A patch of protein surface that mixes grease with charge poses an awkward problem for a binder. At this site on WASH complex subunit 3, methionine, valine and isoleucine lie beside arginine and lysine, whose long hydrocarbon stems end in positive tips. A binder has to cover the oily parts while leaving those tips either water or a partner.

The target sequence: MTVAKDPRYARYLKMVQVGVPVMAIKNKMVQEGLDPKLLDTPDAPVPDAVKKKTLDHDDDSDDGSESGQQAL

The starting design, a 91-residue minibinder: SGEFPEEEEIRLSEQIVRVIYEYADRGPEYREILDVLAGLPEKIRARTMATSLVRYGLMEGDPEFIRFLRRRLRKRPLALRVLERIIRAAQ

Computed backbone of the complex, before any changes:
């Protein structure tokens, strides 16, 4: 599903078309957990259907802690 | 056009925006766009709201919105002049 066809993004793409400043749109998108860079690529696939949930948790990943493995 | 000082452009745009808010209940997307723009710095907010919302109404083919703005601003000739400039620039 492309950015242009995802309801969460399509409304913001319409706002771009009518001249709503992209910075205001991107600011609102960040508040909603959407990826503002996707406004620049409306034909690209939307990877972020799960992205807003993934970013909620900071240190669930163990990539940086692998060398300092402890009782977590 | 540059006929007005920036502060006067802001005040005239605020008059247009008040009328836009009166119409915004006619559809959720007008109010949604206004909500996005509400976060802008005060110095550019009203002018940006007036420009973007008028362009939105024209793009969506909502002539009732344009007639509503013109009707409500008919006794405010300077604000009406700003509105007509925005309409002309958007076409």
């Amino acid at each position: 599903m492309t950015v242009a066809k995802d309801p969460r993004y399509a409304r913001y793409l319409k706002m771009v078309q009518v001249g709503v400043p992209v910075m205001a749109i991107k600011n609102k998108m960040v508040q909603e957990g959407l990826d503002p860079k996707l406004l620049d690529t409306p034909d690209a696939p939307v990877p972020d259907a799960v992205k807003k949930k993934t970013l909620d948790h900071d240190d669930d990943s163990d990539d940086g802690s692998e060398s300092g493995q402890q009782a977590l | 056009s540059g006929e007005f000082p920036e502060e006067e452009e802001i005040r005239l745009s605020e008059q247009i925006v008040r009328v836009i808010y009166e119409y915004a209940d006619r559809g959720p997307e007008y109010r949604e766009i206004l909500d996005v723009l509400a976060g802008l710095p005060e110095k550019i907010r009203a002018r940006t709201m007036a420009t973007s919302l008028v362009r939105y109404g024209l793009m969506e083919g909502d002539p009732e919105f344009i007639r509503f703005l013109r009707r409500r601003l008919r006794k405010r000739p300077l604000a009406l002049r700003v509105l007509e400039r925005i309409i002309r620039a958007a076409q």

The binder meets the site mainly with its second and third helices. Every structure and binding verdict here comes from computation, with no experimental measurement behind it. Each mutant is made from the working design, meaning the best so far, and compared with it.

## Mutant 1: E32L

On helix 2, the binder's E32 lies against the target's R11 and M15 and forms a salt bridge with R11. Against the working design, E32L is predicted to bind far more strongly.

Leucine gives up the bridge but keeps both neighbours, and the binder's E29 now also leans on R11. A hydrocarbon side chain probably suits the methionine and the arginine's stem better than a carboxylate does. E32L is carried forward.

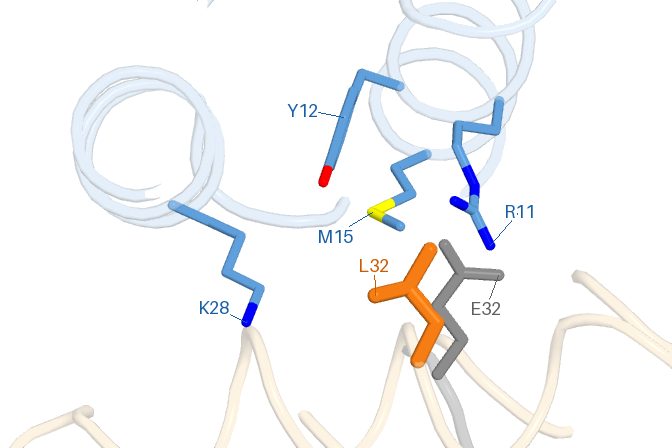
E32L beside target residues R11, Y12, M15 and K28, with the old side chain gray, the new one orange and the target's residues blue. The close-ups each come from a single predicted structure, whose polar contacts are dashed; some don't hold up in repeat predictions, and the text doesn't count them.

## Mutant 2: L32V

The new leucine, which touches the target's R11 and M15, becomes valine. The binding prediction for L32V comes back weaker.

Valine holds on to R11 but loses M15. Being nonpolar is apparently not enough, and the side chain also needs reach. Leucine stays.

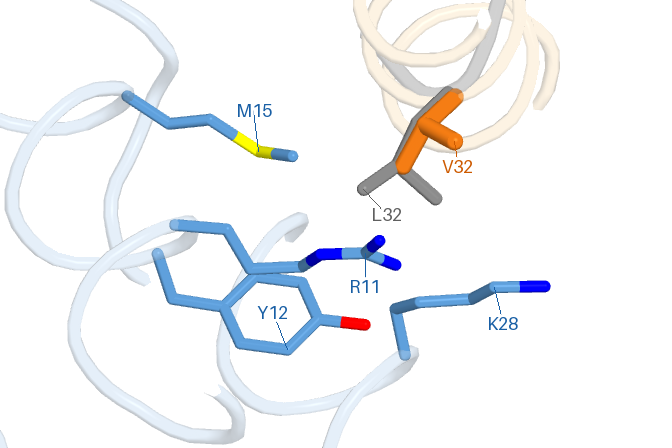
L32V with the target's R11, Y12, M15 and K28.

## Mutant 3: R55L

On helix 3, the binder's R55 rests against the target's V18. R55L is predicted to leave binding about where it was.

Leucine covers V18 too, though the binder's E29 eases away from R11. This suggests that arginine contributes through its stem and that its charge is dispensable. With nothing gained, R55 remains.

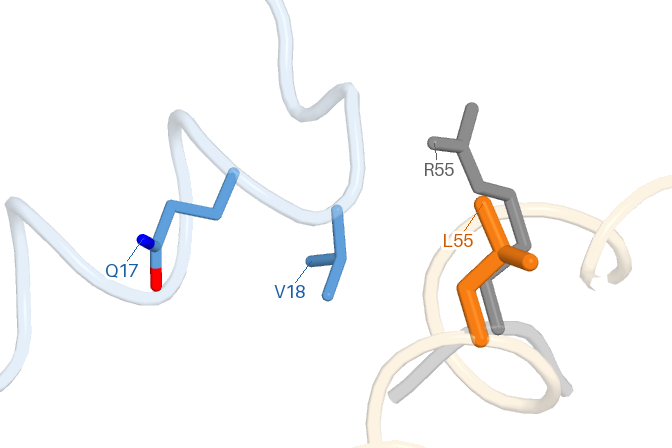
R55L near the target's Q17 and V18.

## Mutant 4: L32N

Here the binder's L32, in contact with the target's R11 and M15, becomes asparagine. The expected effect on affinity is severely detrimental.

Asparagine only grazes those residues, and the binder's E29 no longer lies against R11. Since asparagine branches much as leucine does, its polar amide is the likely problem. The mutation is dropped.

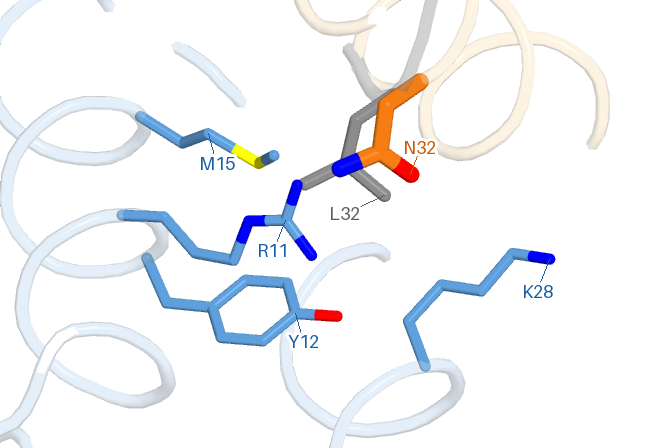
L32N among target residues R11, Y12, M15 and K28.

## Mutant 5: M59Y

The binder's M59, on helix 3, lies across the target's Q17 and V18. Compared with the working design, M59Y is much weaker in the model.

Tyrosine touches K14 and V18 but leaves Q17, while the binder's R55 gains a hydrogen bond to the V18 backbone. The contacts hardly explain so large a drop, though a broad, rigid ring may fit poorly here. Methionine is kept.

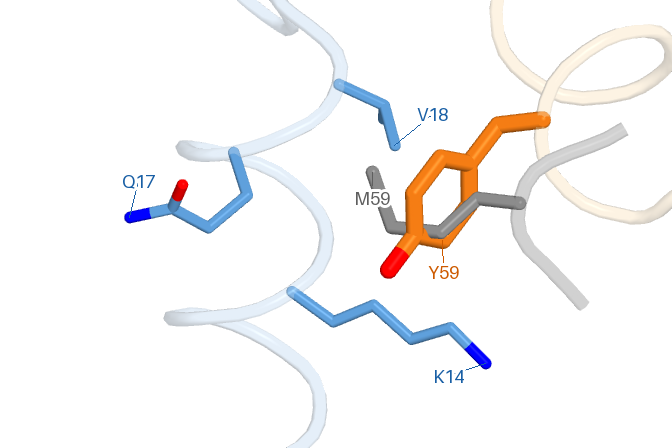
M59Y alongside the target's K14, Q17 and V18.

## Mutant 6: E29R

The binder's E29, on helix 2, started out paired with the target's K14, but in the working design it lies against R11 and forms a salt bridge there. For E29R, the computed verdict is greatly weakened binding.

The new arginine finds no lasting contact with the target. Reversing the charge removes the bridge and probably adds repulsion from R11. Glutamate stays.

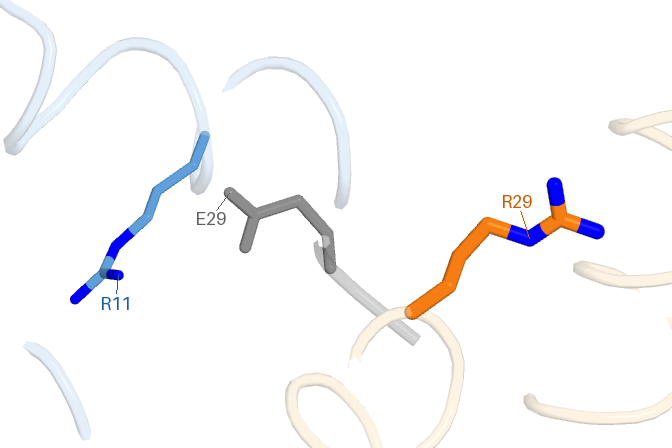
E29R and the target's R11.

## Mutant 7: E60Q

On helix 3, the binder's E60 makes a salt bridge with the target's K14. E60Q is predicted to make a poorer binder than the working design.

Glutamine merely brushes K14. It is nearly the same size and shape as glutamate, so the missing charge is the likely cause. E60 is retained.

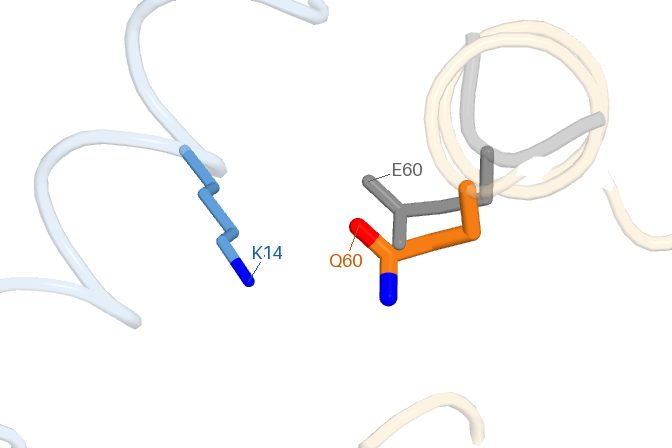
E60Q next to the target's K14.

## Mutant 8: R55Y

The binder's R55, sitting against the target's V18, now becomes tyrosine. No appreciable effect on affinity is expected.

The ring meets V18 just as arginine and leucine do. The position seems to accept quite different side chains so long as they cover that valine. The working design keeps arginine.

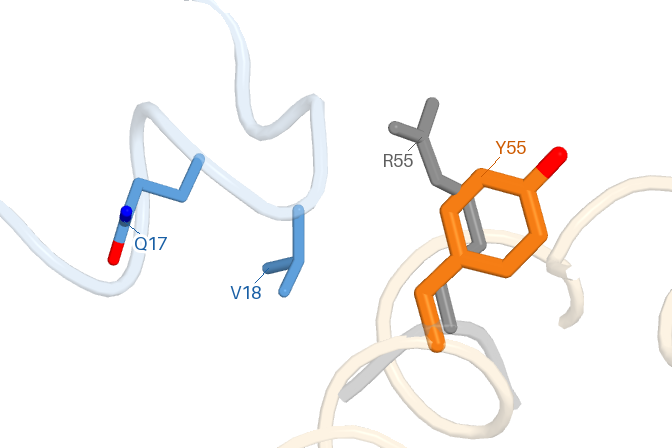
R55Y with target residues Q17 and V18.

## Mutant 9: E60A

Alanine replaces the binder's E60, the salt-bridge partner of the target's K14. Set against the working design, E60A is predicted to be far weaker.

Alanine has no stable contact with the target, and a new touch between the binder's S52 and the target's V18 does not compensate. Glutamine, which costs less, can at least approach K14, so both charge and length appear to matter. The mutation is discarded.

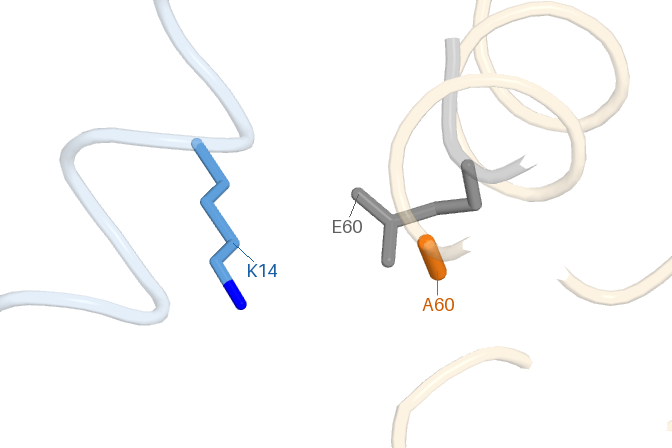
E60A shown with the target's K14.

## Mutant 10: Y56L

The binder's Y56 is another helix 3 residue covering the target's V18. The prediction for Y56L is weakened binding.

Leucine still meets V18 and adds K14, while the binder's E29 stops leaning on R11. That last change also occurs harmlessly with R55L, so the contacts offer no clear explanation. Perhaps the ring's broad face fills the space better. Tyrosine stays.

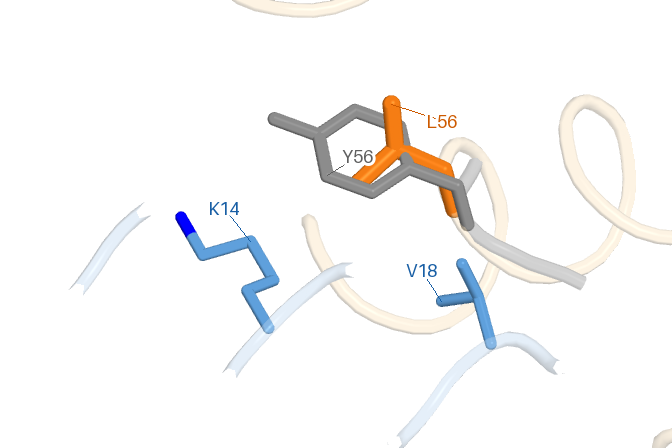
Y56L beside the target's K14 and V18.

## Mutant 11: S52H

The binder's small S52, on helix 3, only skims the target's V18, G19 and V20. S52H is predicted to leave the design a much poorer binder.

Histidine hydrogen-bonds to the V18 backbone and presses on G19 and V20, and the binder's L32 picks up the target's Y12. However, the binder's T48 loses the target's P21. The larger ring may wedge against this loop and shift the binder, so that extra local contacts come with a worse overall fit. Serine is kept.

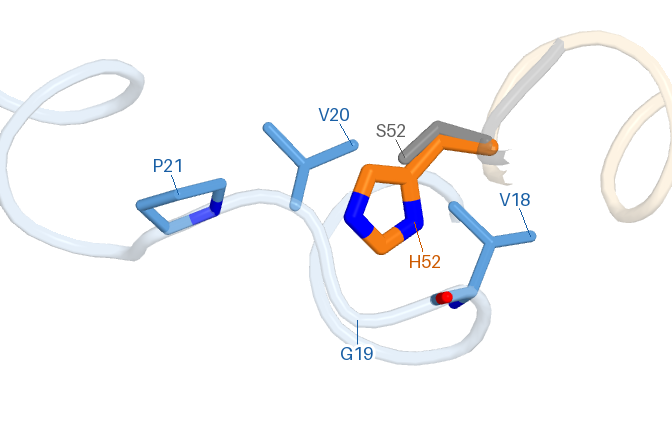
S52H near the target's V18, G19, V20 and P21, with the old binder laid onto the new pose.

## Mutant 12: L32A

The binder's L32, covering the target's R11 and M15, is trimmed to alanine. The modelled effect on affinity is strongly detrimental.

Alanine scarcely reaches either residue. Among nonpolar side chains, predicted binding falls from leucine to valine to alanine, as it would if the job were to fill this space. Leucine remains.

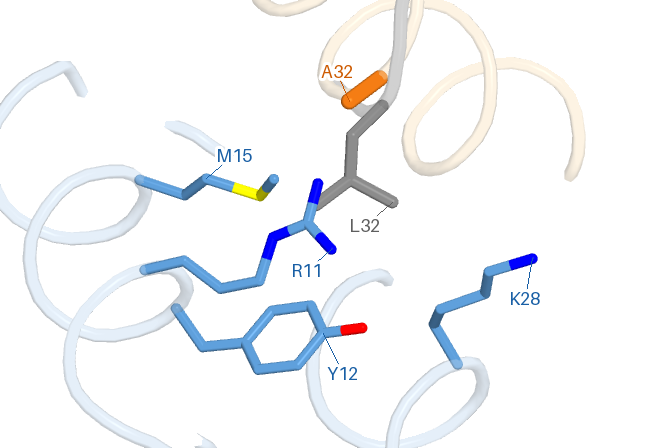
L32A with target residues R11, Y12, M15 and K28.

## Mutant 13: L32D

Aspartate takes the place of the binder's L32 against the target's R11 and M15. Relative to the working design, L32D is computed to bind far more weakly.

Aspartate forms a salt bridge with R11 but gives up the nonpolar contacts, and the binder's E29 loses its hold on R11, bridge included. The two acids may compete for one arginine while M15 loses cover. The mutation is not adopted.

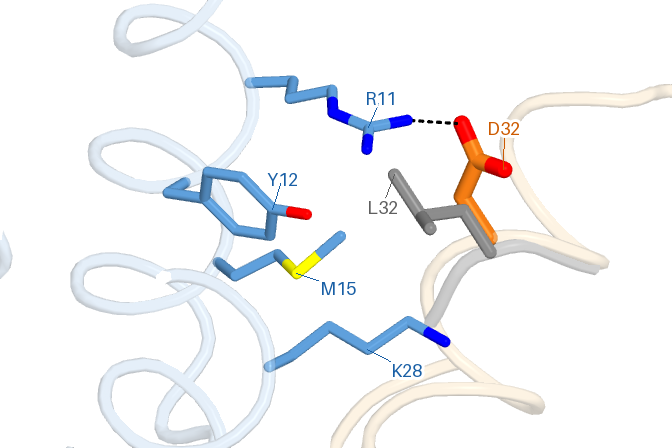
L32D beside the target's R11, Y12, M15 and K28.

## Mutant 14: V36T

The binder's V36, on helix 2, nestles among the target's M15, A24, I25 and K28. For V36T, the prediction is improved binding.

Threonine keeps the same neighbours, and the binder's S52 settles against the target's V18. The swap preserves valine's branched shape while exchanging a methyl for a hydroxyl, which may be more comfortable near K28. No hydrogen bond from the threonine to the target appears, though, so the reason is uncertain. V36T joins E32L in the working design.

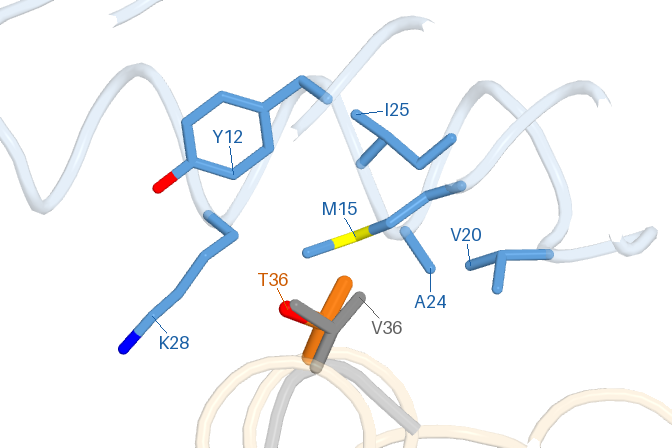
V36T among the target's Y12, M15, V20, A24, I25 and K28.

## Mutant 15: R55G

Glycine removes the side chain of the binder's R55, which rests on the target's V18. R55G is predicted to yield a poorer binder.

Glycine makes only glancing contact with V18, and the binder's S52 no longer sits against it. The position tolerates leucine and tyrosine but seems to need some bulk, and glycine may also loosen the helix. Arginine stays.

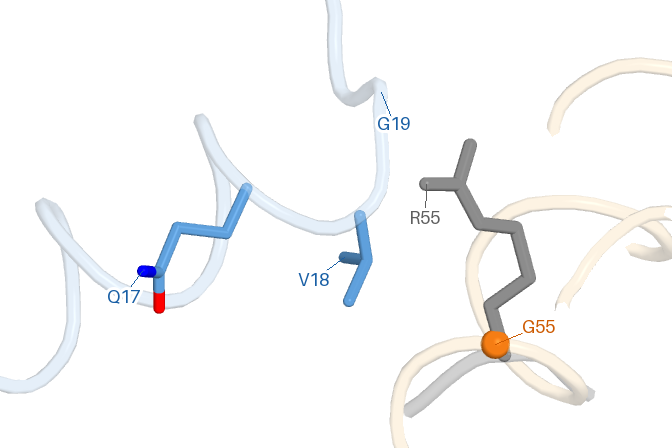
R55G near target residues Q17, V18 and G19.

## Mutant 16: M59L

In the current working design, the binder's M59 spans the target's K14, Q17 and V18. M59L is expected to have little effect on affinity.

Leucine keeps K14 and Q17 but lets go of V18, while the binder's L32 gains the target's K28. Both methionine and leucine reach Q17 and tyrosine does not, hinting that a moderate aliphatic side chain sits best here. The design keeps methionine.

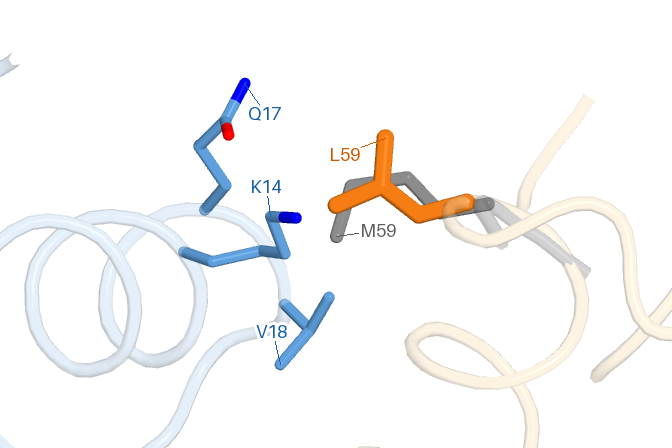
M59L with the target's K14, Q17 and V18.

## Mutant 17: I33V

On helix 2, the binder's I33 touches the target's M15. I33V and the working design are roughly equivalent in predicted binding.

Valine still reaches M15, although the binder's S52 slips off the target's V18. Isoleucine's extra carbon seems to add little, in contrast to the length needed next door at position 32. I33 remains.

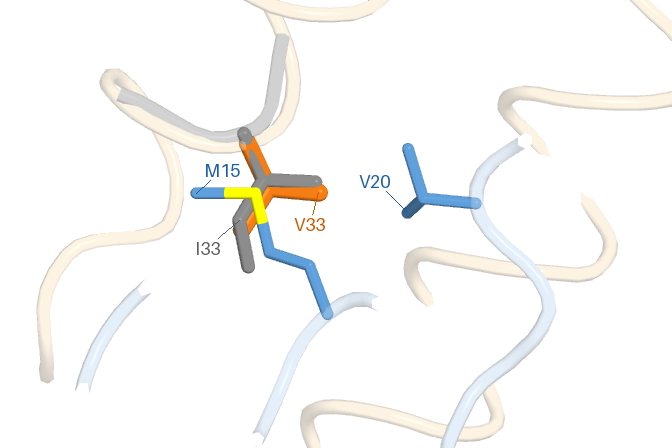
I33V beside the target's M15 and V20.

## Mutant 18: E29R

The binder's E29, salt-bridged to the target's R11, is again changed to arginine, this time with T36 present. The computed verdict is sharply weakened binding.

Arginine again has no persistent partner on the target, and the binder's S52 loses both its snug contact with the target's V18 and a hydrogen bond to that backbone. The same result in both backgrounds supports the idea that R11 disfavors a positive neighbour. Glutamate is kept.

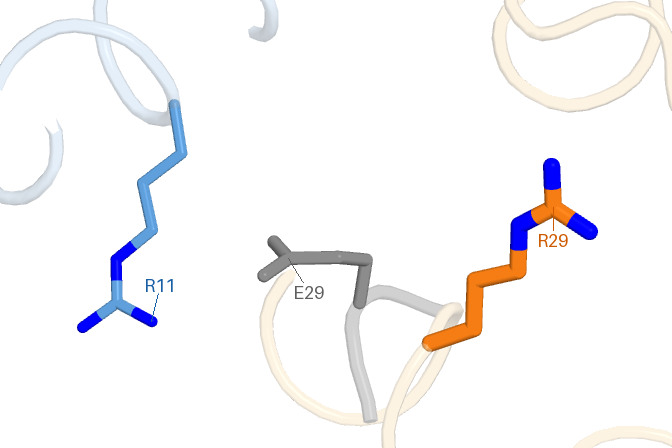
E29R shown with target residue R11.

## The resulting design

The best design overall is mutant 14, carrying E32L and V36T. It is predicted to bind far better than the starting design, and its interface is modelled with confidence.

Its sequence: SGEFPEEEEIRLSEQIVRVIYEYADRGPEYRLILDTLAGLPEKIRARTMATSLVRYGLMEGDPEFIRFLRRRLRKRPLALRVLERIIRAAQ

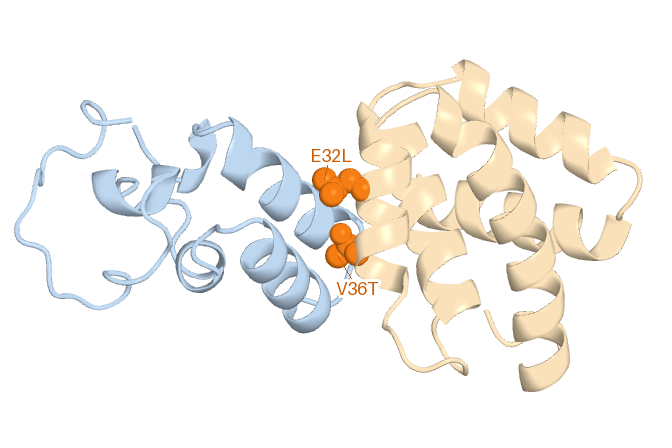
The whole final complex, with the target pale blue, the binder pale orange and the side chains that differ from the start as orange spheres.

## What this target wants

The predictions favor a largely nonpolar contact surface with acids placed at the target's basic tips. On helix 2, the binder's position 32 does best with leucine, which in the final model covers the target's R11, Y12 and M15. Shorter, polar and acidic side chains all fare worse there, even those that form a salt bridge. Position 33 takes isoleucine or valine against M15, and position 36 prefers threonine to valine among M15, A24, I25 and K28. The binder's L37 meets the target's V20, and L40 and T48 meet P21, but these positions are untested.

On helix 3, the predictions favor covering the target's V18 with a small serine at 52, a substantial side chain at 55 (arginine, leucine or tyrosine) and tyrosine rather than leucine at 56. Methionine or leucine suits position 59, beside the target's K14 and Q17. Histidine at 52, glycine at 55 and tyrosine at 59 are best avoided.

For charge, the predictions favor glutamate at binder positions 29 and 60, paired with the target's R11 and K14 respectively. Reversing the first or neutralizing the second costs predicted affinity.